Biochemist: This site on a WYL domain-containing protein from Chryseobacterium mixes greasy helical surface with charged side chains. How does an antibody Fv cover the first without stranding the second away from water?

The target sequence: MKKDFYLTRYALIIKRLESSPATYSQLEDYLLNSFEFQDAGIKSYSIRTLQRDIREISDLFNLSIHNKKKGDNRYYIESRPTMEVDEYNQKQPQQEKD

The starting design: VH: QVQLQESGPGLVAPSQSLSITCTVSGFSLTDYNVNWVRQPPGKGLEWLGMIRDSGSTYYNSALKSRLSISKDNSKSQVFLKMNSLHTDDTARYYCARSDKLLLAYWGQGTTVTVSS VL: DIVLTQSPASLSASVGETVTITCRASGNVYNFLAWYQQKQGKSPQLLVYYARKLADGVPSRFSGSGSGTQYSLKINSLQPDDFGSYYCQHIFEYPLTFGGGTKLEIK

This is the structural model for those sequences.
Amino acid sequence: MKKDFYLTRYALIIKRLESSPATYSQLEDYLLNSFEFQDAGIKSYSIRTLQRDIREISDLFNLSIHNKKKGDNRYYIESRPTMEVDEYNQKQPQQEKD
Amino acid sequence: QVQLQESGPGLVAPSQSLSITCTVSGFSLTDYNVNWVRQPPGKGLEWLGMIRDSGSTYYNSALKSRLSISKDNSKSQVFLKMNSLHTDDTARYYCARSDKLLLAYWGQGTTVTVSS
Amino acid sequence: DIVLTQSPASLSASVGETVTITCRASGNVYNFLAWYQQKQGKSPQLLVYYARKLADGVPSRFSGSGSGTQYSLKINSLQPDDFGSYYCQHIFEYPLTFGGGTKLEIK
Repeated sequence: MKKDFYLTRYALIIKRLESSPATYSQLEDYLLNSFEFQDAGIKSYSIRTLQRDIREISDLFNLSIHNKKKGDNRYYIESRPTMEVDEYNQKQPQQEKD
Repeated sequence: QVQLQESGPGLVAPSQSLSITCTVSGFSLTDYNVNWVRQPPGKGLEWLGMIRDSGSTYYNSALKSRLSISKDNSKSQVFLKMNSLHTDDTARYYCARSDKLLLAYWGQGTTVTVSS
Repeated sequence: DIVLTQSPASLSASVGETVTITCRASGNVYNFLAWYQQKQGKSPQLLVYYARKLADGVPSRFSGSGSGTQYSLKINSLQPDDFGSYYCQHIFEYPLTFGGGTKLEIK
């Protein structure tokens, strides 16, 4: 198994979200159709893995990816580096199970 | 103990090919990626390419037409081949193991001089 | 390809001073950035990764900062052992290019 592949996966997630917010299904499709996933022979990507990847991206790279719980649950990169008084962080205690 | 050691020809004539072997120990090539990096005398580091644990290869864009990286997992060896050498290819050549794409373990490097 | 431009190319400083080296990327690398130290005649060593995390055994007087396209390495209270060359590298996408380097010399 590819020990360092998850870093390639993180970069791909970020690249996909640069252009527009995406649902889990859109992220899954983007990743599975990428050259990197096909070259590695990886054929699945679960929402549980996405949720873990989002936490790791935040922890390792200090980059926040949030999802809108209303509608179709699209994920997006928070473009603001500073914490504001009405911190959206207090809105993060979401269930992580699927 | 993680170790990498480069072995190369020392002196090579222009227009010929360069072959360098990186022999690794303390880890399996099926588990880690290996990078090649060179440094011309008195100059900076230049990433040449990487072979992944899977065997997939990635190359420096300017050099990719002349580079080939391969490996033999059972012999713990990674190979760099560069064709059509120029005197500008004179450099110290390093192999380095990636840890999460970070080059945490480096060989001592081997100097290759391209000269008539 | 993402190009990394380091500045200054060279720098002289005294023991005890604080110095800052910069690395500018031609595109966003999202903190997928590492710093390496290379002492004269030696192989490079990983110093900082993911823009701001210290590699094992690196003294806390080293710190990395930045985001987006602008990154810095700061060395507080320079020690004799800190003189040498410093390189940034991004790991966001292939090719995994290095910056041109900064040579730090003793004044």

Structural biologist: In general, by combining nonpolar packing with well-placed polar partners. All structures and binding effects here are computed predictions, not laboratory measurements. Numbering runs sequentially along each chain. Each trial modifies the template, the best design so far, and only improvements carry forward.

Biochemist: The first trial pairs heavy-chain S56Y with light-chain F32M. What happens?

Structural biologist: Ser56 hydrogen-bonds to target Asp39, and Phe32 lies against target Tyr10, Ala11, Ile14 and Phe61. The pair is predicted to bind worse. Tyr56 trades the bond for contact with target Phe35, while Met32 keeps only Phe61. Either loss could be responsible.

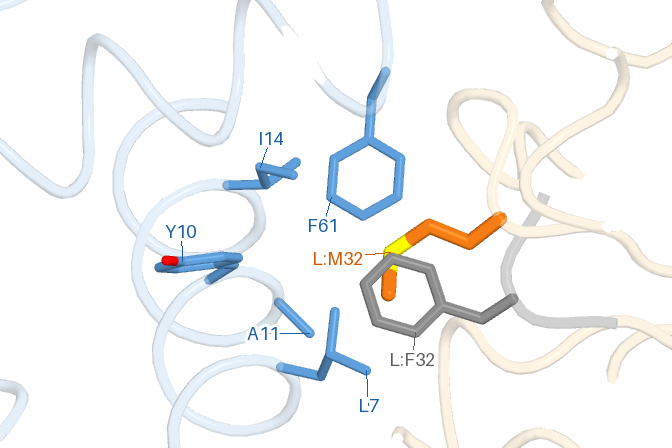
Light-chain F32M, with the old side chain gray, the new one orange, and target Tyr10, Ala11, Ile14 and Phe61 blue. Throughout, dashed lines are the polar contacts of just the one model drawn; the text counts only contacts that most of the models share.

Biochemist: What about heavy-chain T30F?

Structural biologist: Thr30 only grazes target Met1. Predicted binding is essentially unchanged. The phenylalanine finds no lasting partner, probably because it lies at the interface's fringe.

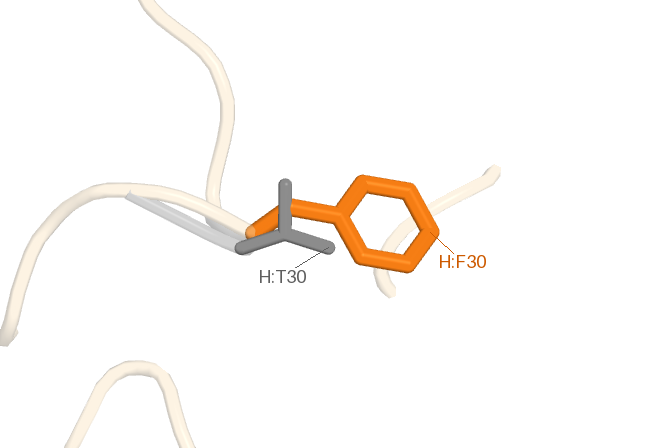
Heavy-chain T30F, with the old binder laid onto the new pose and no target residue close enough to draw.

Biochemist: And heavy-chain K100S with L103M, both in CDR-H3?

Structural biologist: Lys100 touches target Leu7 and bonds through its backbone to target Asp4; Leu103 has no stable contact. This combination is predicted to improve binding and becomes the template. Ser100 keeps both interactions, Met103 stays unengaged, and heavy-chain Asn33 and the Leu101 backbone gain hydrogen bonds to Asp4. The loops may settle better around that carboxylate, though neither substitution can be credited alone.

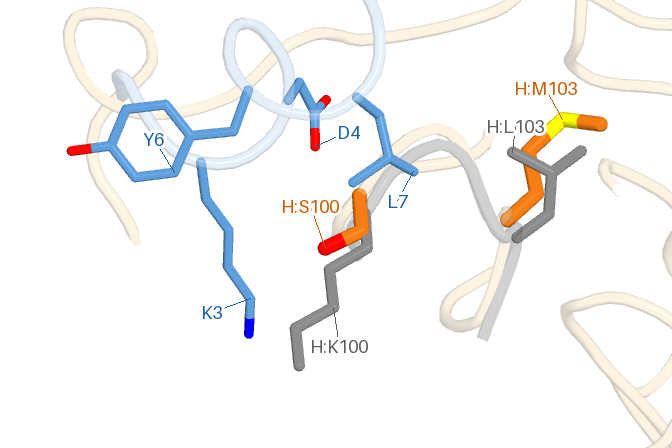
Heavy-chain K100S and L103M with target Lys3, Asp4, Tyr6 and Leu7.

Biochemist: How does light-chain Y50Q fare?

Structural biologist: In the template, this CDR-L2 tyrosine spans target Leu7, Leu60 and Phe61. Predicted binding is greatly reduced. Glutamine reaches only Phe61, and light-chain Lys53 loses Leu60 too. A slim polar amide seems a poor replacement for a broad ring on this hydrophobic patch.

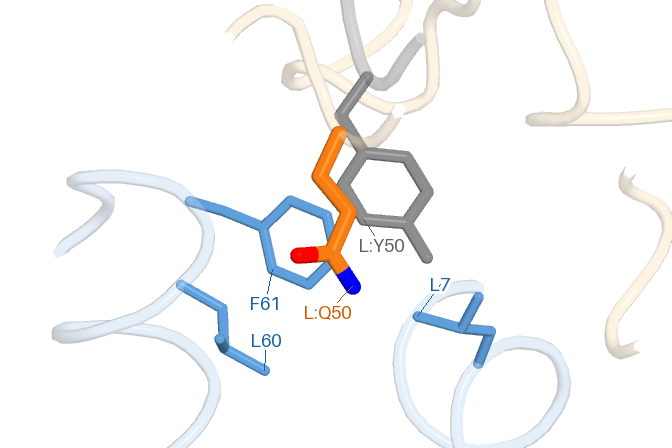
Light-chain Y50Q beside target Leu7, Leu60 and Phe61.

Biochemist: What does heavy-chain S54N do in CDR-H2?

Structural biologist: Ser54 just brushes target Asp39. The variant is about as likely to bind, by the model, so serine stays. Asparagine does hydrogen-bond to Asp39, but that may merely repay the cost of displacing water.

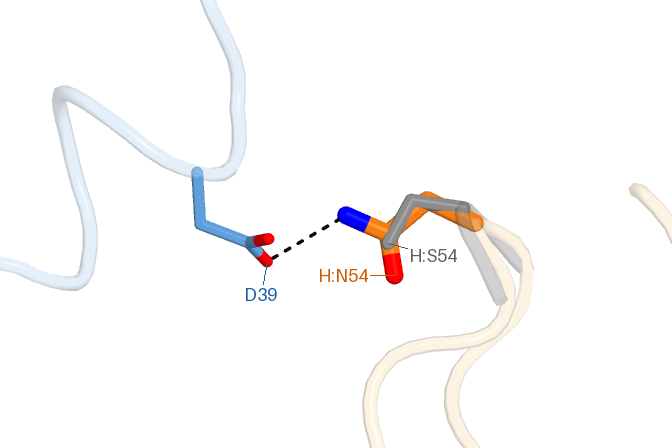
Heavy-chain S54N near target Asp39.

Biochemist: And heavy-chain N33S in CDR-H1?

Structural biologist: Asn33 hydrogen-bonds to target Asp4. The substitution is computed to be favorable and joins the template. Serine bonds to the same residue, so the contacts alone don't explain the gain; perhaps its smaller side chain fits more easily.

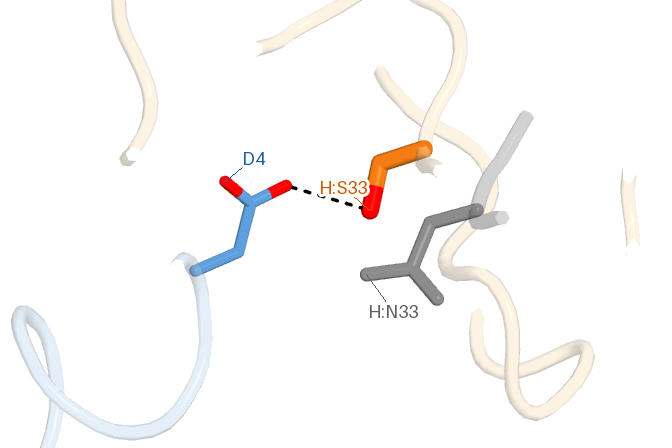
Heavy-chain N33S next to target Asp4.

Biochemist: What follows from heavy-chain S100P?

Structural biologist: Ser100 contacts target Leu7 and offers a backbone hydrogen bond to target Asp4. The variant is predicted to bind far worse. Proline touches both but lacks an amide hydrogen to donate, the likely cause. The pose shifts, heavy-chain Leu101 loses its own bond to Asp4, and heavy-chain Asp31 and Tyr32 release target Met1.

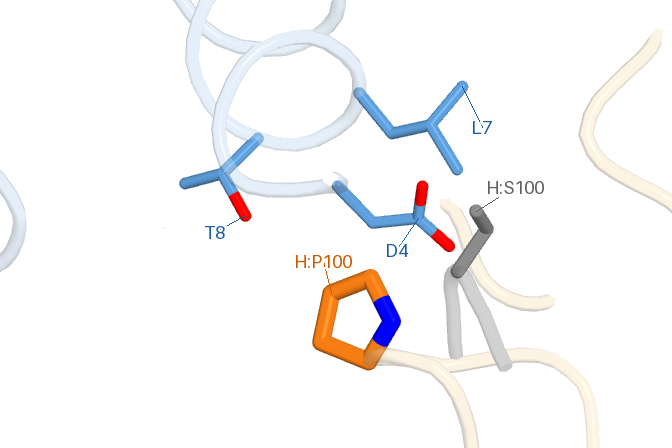
Heavy-chain S100P with target Asp4, Leu7 and Thr8, the old binder overlaid on the new pose.

Biochemist: Suppose heavy-chain S33R and L101F come together?

Structural biologist: Ser33 and the Leu101 backbone both bond to target Asp4, and Leu101 rests against it and target Leu7. The pair is computed to be strongly unfavorable. Arg33 forms a salt bridge with Asp4, but Phe101 only skims Asp4 and target Thr8. Backbone bonds from heavy-chain positions 100 and 101 disappear, as do contacts with target Met1. Added bulk plausibly pries the loops away.

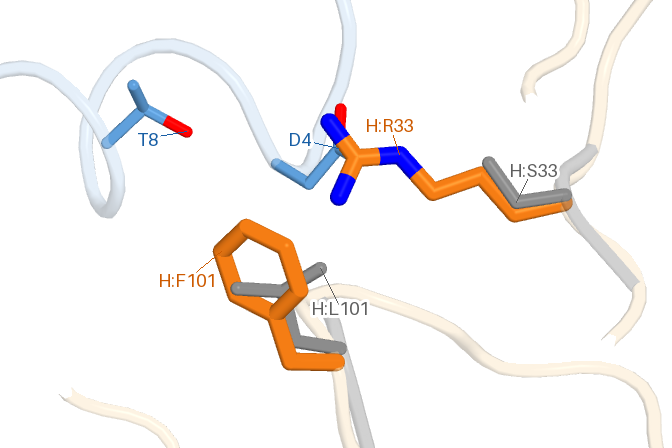
Heavy-chain S33R and L101F with target Asp4 and Thr8, the old binder overlaid on the new pose.

Biochemist: What about light-chain N31K with Y50L?

Structural biologist: Asn31 touches target Phe61 and bonds to its backbone, while Tyr50 covers target Leu7, Leu60 and Phe61. This design is much less likely to bind, by the model. Lys31 preserves asparagine's interactions, but Leu50 misses Leu60. The binder moves, losing contacts with target Met1 and the bond from heavy-chain Leu101 to target Asp4. Reduced coverage may be responsible, though lysine could contribute.

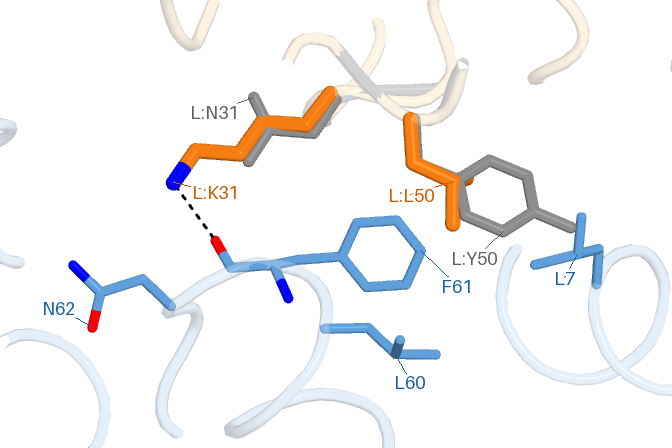
Light-chain N31K and Y50L with target Leu7, Leu60 and Phe61, the old binder overlaid on the new pose.

Biochemist: And heavy-chain D53N with light-chain F32E?

Structural biologist: Asp53 hardly reaches target Met1, whereas Phe32 nestles among target Tyr10, Ala11, Ile14 and Phe61. Together they are predicted to impair binding severely. No reliable pose emerges, so new contacts are unknown. Putting a carboxylate into nonpolar surroundings is the likelier culprit, but the trial doesn't isolate it.

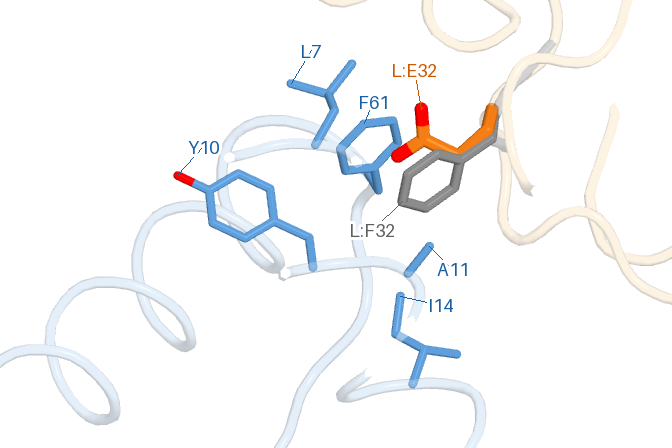
Light-chain F32E, laid onto the earlier pose, with target Tyr10, Ala11, Ile14 and Phe61.

Biochemist: What comes of light-chain L96Y in CDR-L3?

Structural biologist: Leu96 makes no consistent contact with the target. Predicted binding is improved, and this becomes the template. Tyrosine touches target Thr8 only lightly, too little to explain the result. It might support the neighboring loops.

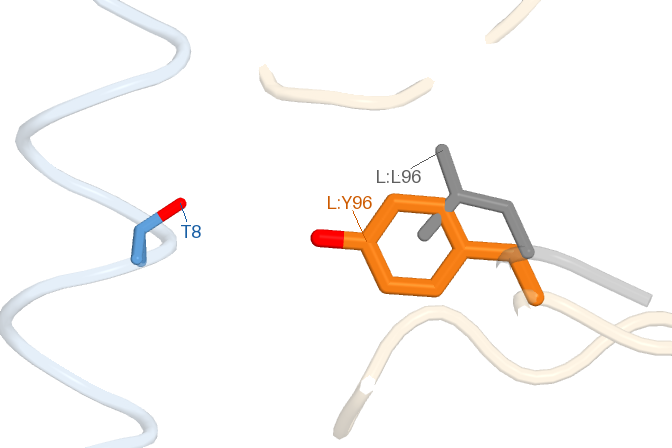
Light-chain L96Y near target Thr8.

Biochemist: How about heavy-chain S33F with L101H?

Structural biologist: Both old residues bond to target Asp4, and Leu101 also leans on it and target Leu7. The variant is predicted to bind worse. Yet both newcomers touch and bond to Asp4, and His101 keeps Leu7 and bonds to target Thr8. Heavy-chain CDR-H2 even gains interactions with target Asp39 and Phe35. These contacts don't account for the decline; crowding or burial of polar histidine might.

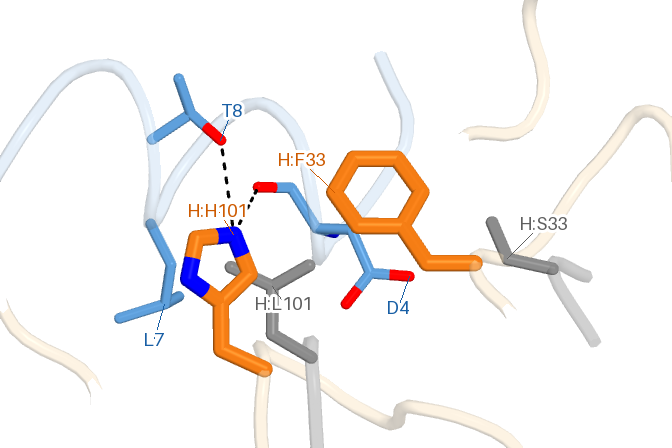
Heavy-chain S33F and L101H with target Asp4, Leu7 and Thr8.

Biochemist: And heavy-chain S56K alongside light-chain Y30M?

Structural biologist: Ser56 bonds to target Asp39. Tyr30 lies against target Ile14, Glu18 and Leu63, hydrogen-bonding to Glu18. Predicted binding is sharply reduced, and the binder cannot be placed with confidence. Methionine lacks tyrosine's ring and hydroxyl, and lysine may be too long despite its complementary charge, but their effects can't be separated.

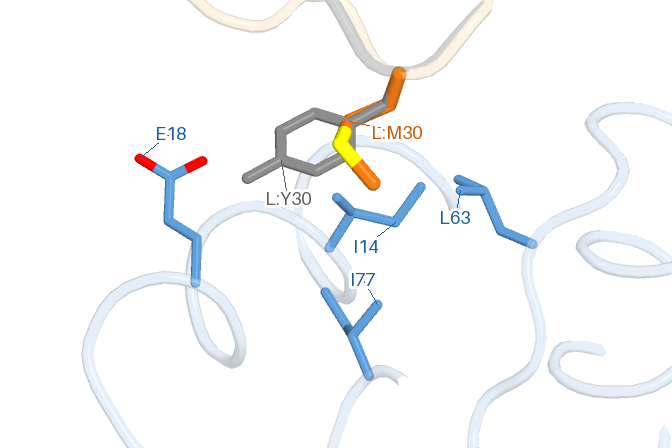
Light-chain Y30M, laid onto the earlier pose, with target Ile14, Glu18 and Leu63.

Biochemist: What does heavy-chain S100D give?

Structural biologist: Ser100 has its backbone bond to target Asp4 and its contact with target Leu7. The substitution is computed to be unfavorable. Aspartate retains both and adds contact with target Lys3, but places a negative charge near Asp4. Repulsion probably outweighs the extra packing.

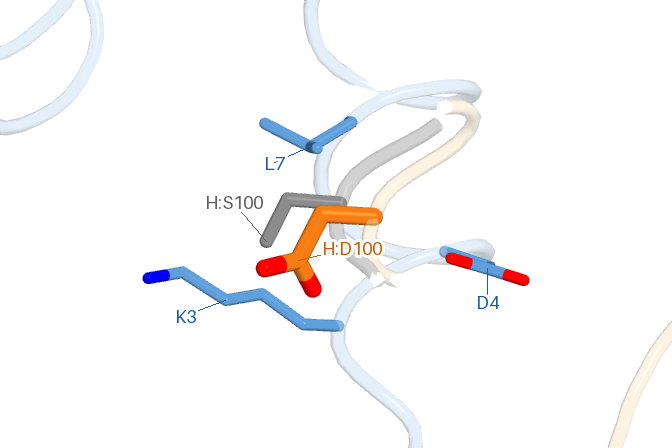
Heavy-chain S100D among target Lys3, Asp4 and Leu7.

Biochemist: What if light-chain F32I accompanies Y50L?

Structural biologist: Between them, the original rings cover target Leu7, Tyr10, Ala11, Ile14, Leu60 and Phe61. By the model, the variant is far less likely to bind, and it yields no trustworthy arrangement. Both replacements are hydrophobic, which suggests that this surface also needs aromatic size or flatness at one or both positions.

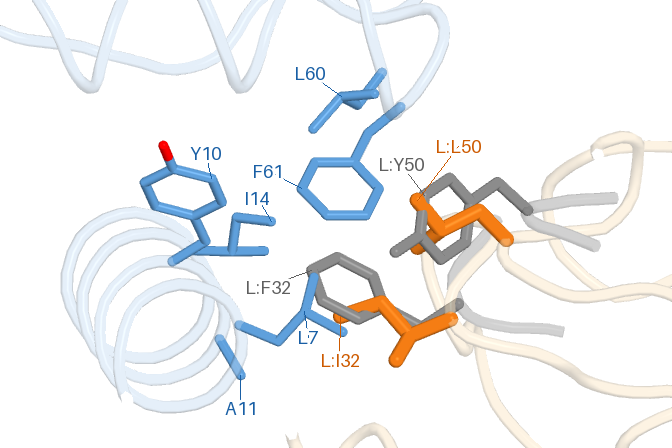
Light-chain F32I and Y50L with target Leu7, Tyr10, Ile14, Leu60 and Phe61.

Biochemist: And light-chain E93D?

Structural biologist: Glu93 forms a salt bridge with target Lys15. The substitution is computed to be roughly neutral, so glutamate stays. Aspartate keeps the bridge and sits against the lysine, whose flexibility probably accommodates either length.

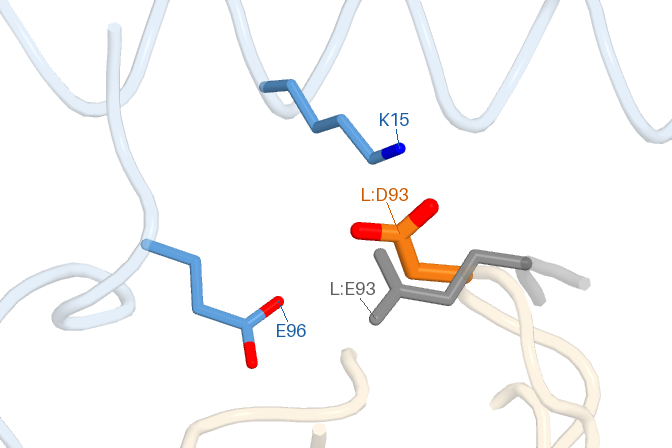
Light-chain E93D with target Lys15 and Glu96.

Biochemist: How does heavy-chain R52Y with light-chain N31L turn out?

Structural biologist: Arg52 hydrogen-bonds to target Thr8, and Asn31 to the backbone of target Phe61. The pair is predicted to bind much worse. Tyr52 still bonds to Thr8, and heavy-chain Ser100 gains a bond to target Tyr6, but Leu31 merely touches Phe61. Leaving that backbone without its partner may be costly, as may removing arginine's charge near acidic target residues.

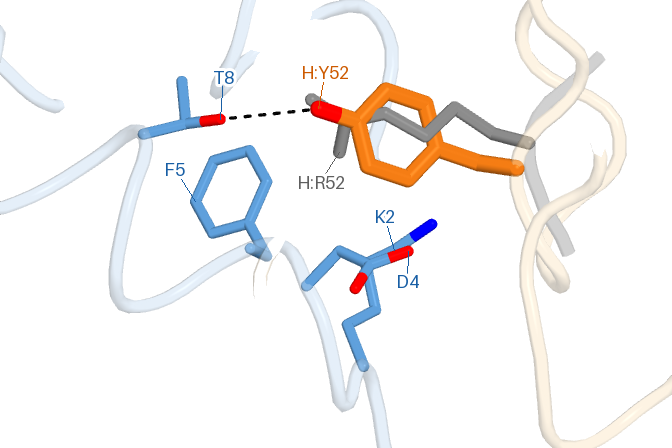
Heavy-chain R52Y with target Lys2, Asp4, Phe5 and Thr8.

Biochemist: What about light-chain Y50R?

Structural biologist: Tyr50 bridges target Leu7, Leu60 and Phe61. Arginine is predicted to impair binding greatly. It keeps Leu60 and Phe61 but misses Leu7, and the pose changes: heavy-chain Leu101 loses its packing against target Asp4 and Leu7, and light-chain Lys53 leaves Leu60. A flexible, charged side chain apparently suits this patch poorly.

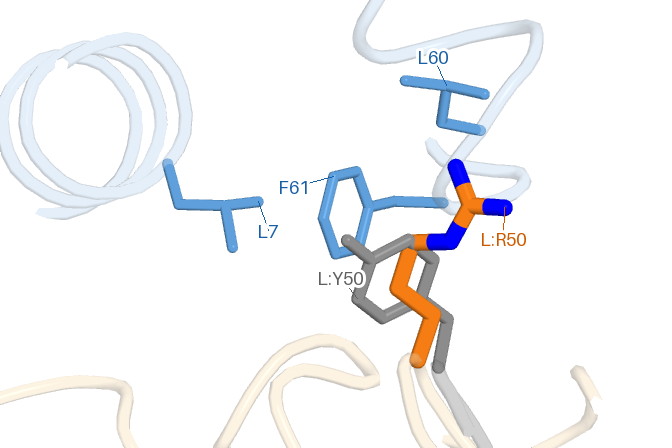
Light-chain Y50R beside target Leu7, Leu60 and Phe61.

Biochemist: Which design is best overall?

Structural biologist: The one carrying heavy-chain N33S, K100S and L103M with light-chain L96Y. It is predicted to bind far better than the start, with a confidently modelled interface.

Its sequences: VH: QVQLQESGPGLVAPSQSLSITCTVSGFSLTDYSVNWVRQPPGKGLEWLGMIRDSGSTYYNSALKSRLSISKDNSKSQVFLKMNSLHTDDTARYYCARSDSLLMAYWGQGTTVTVSS VL: DIVLTQSPASLSASVGETVTITCRASGNVYNFLAWYQQKQGKSPQLLVYYARKLADGVPSRFSGSGSGTQYSLKINSLQPDDFGSYYCQHIFEYPYTFGGGTKLEIK

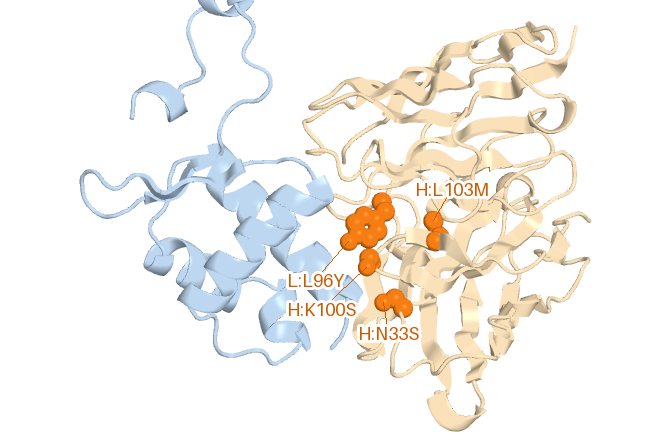
The final complex, with the target pale blue, the binder pale orange and side chains that differ from the start as orange spheres.

Biochemist: So what does this target want from a binder?

Structural biologist: The predictions favor light-chain aromatics over its hydrophobic surface: Tyr50 across target Leu7, Leu60 and Phe61, Phe32 against Tyr10, Ala11 and Ile14, and Tyr30 reaching Glu18. Light-chain Asn31 supplies a polar partner for the target backbone. Of these, only Tyr50 is tested alone. Light-chain position 93 accepts either acid opposite target Lys15, and position 96 prefers tyrosine to leucine.

In the heavy chain, they favor surrounding target Asp4 with a small hydrogen-bonding side chain at 33 and backbone amides at 100 and 101, while Arg52 and Ser56 meet target Thr8 and Asp39. They disfavor proline or negative charge at 100, bulkier residues at 33 and 101 together, and exchanging the light-chain rings for charged, polar or aliphatic side chains.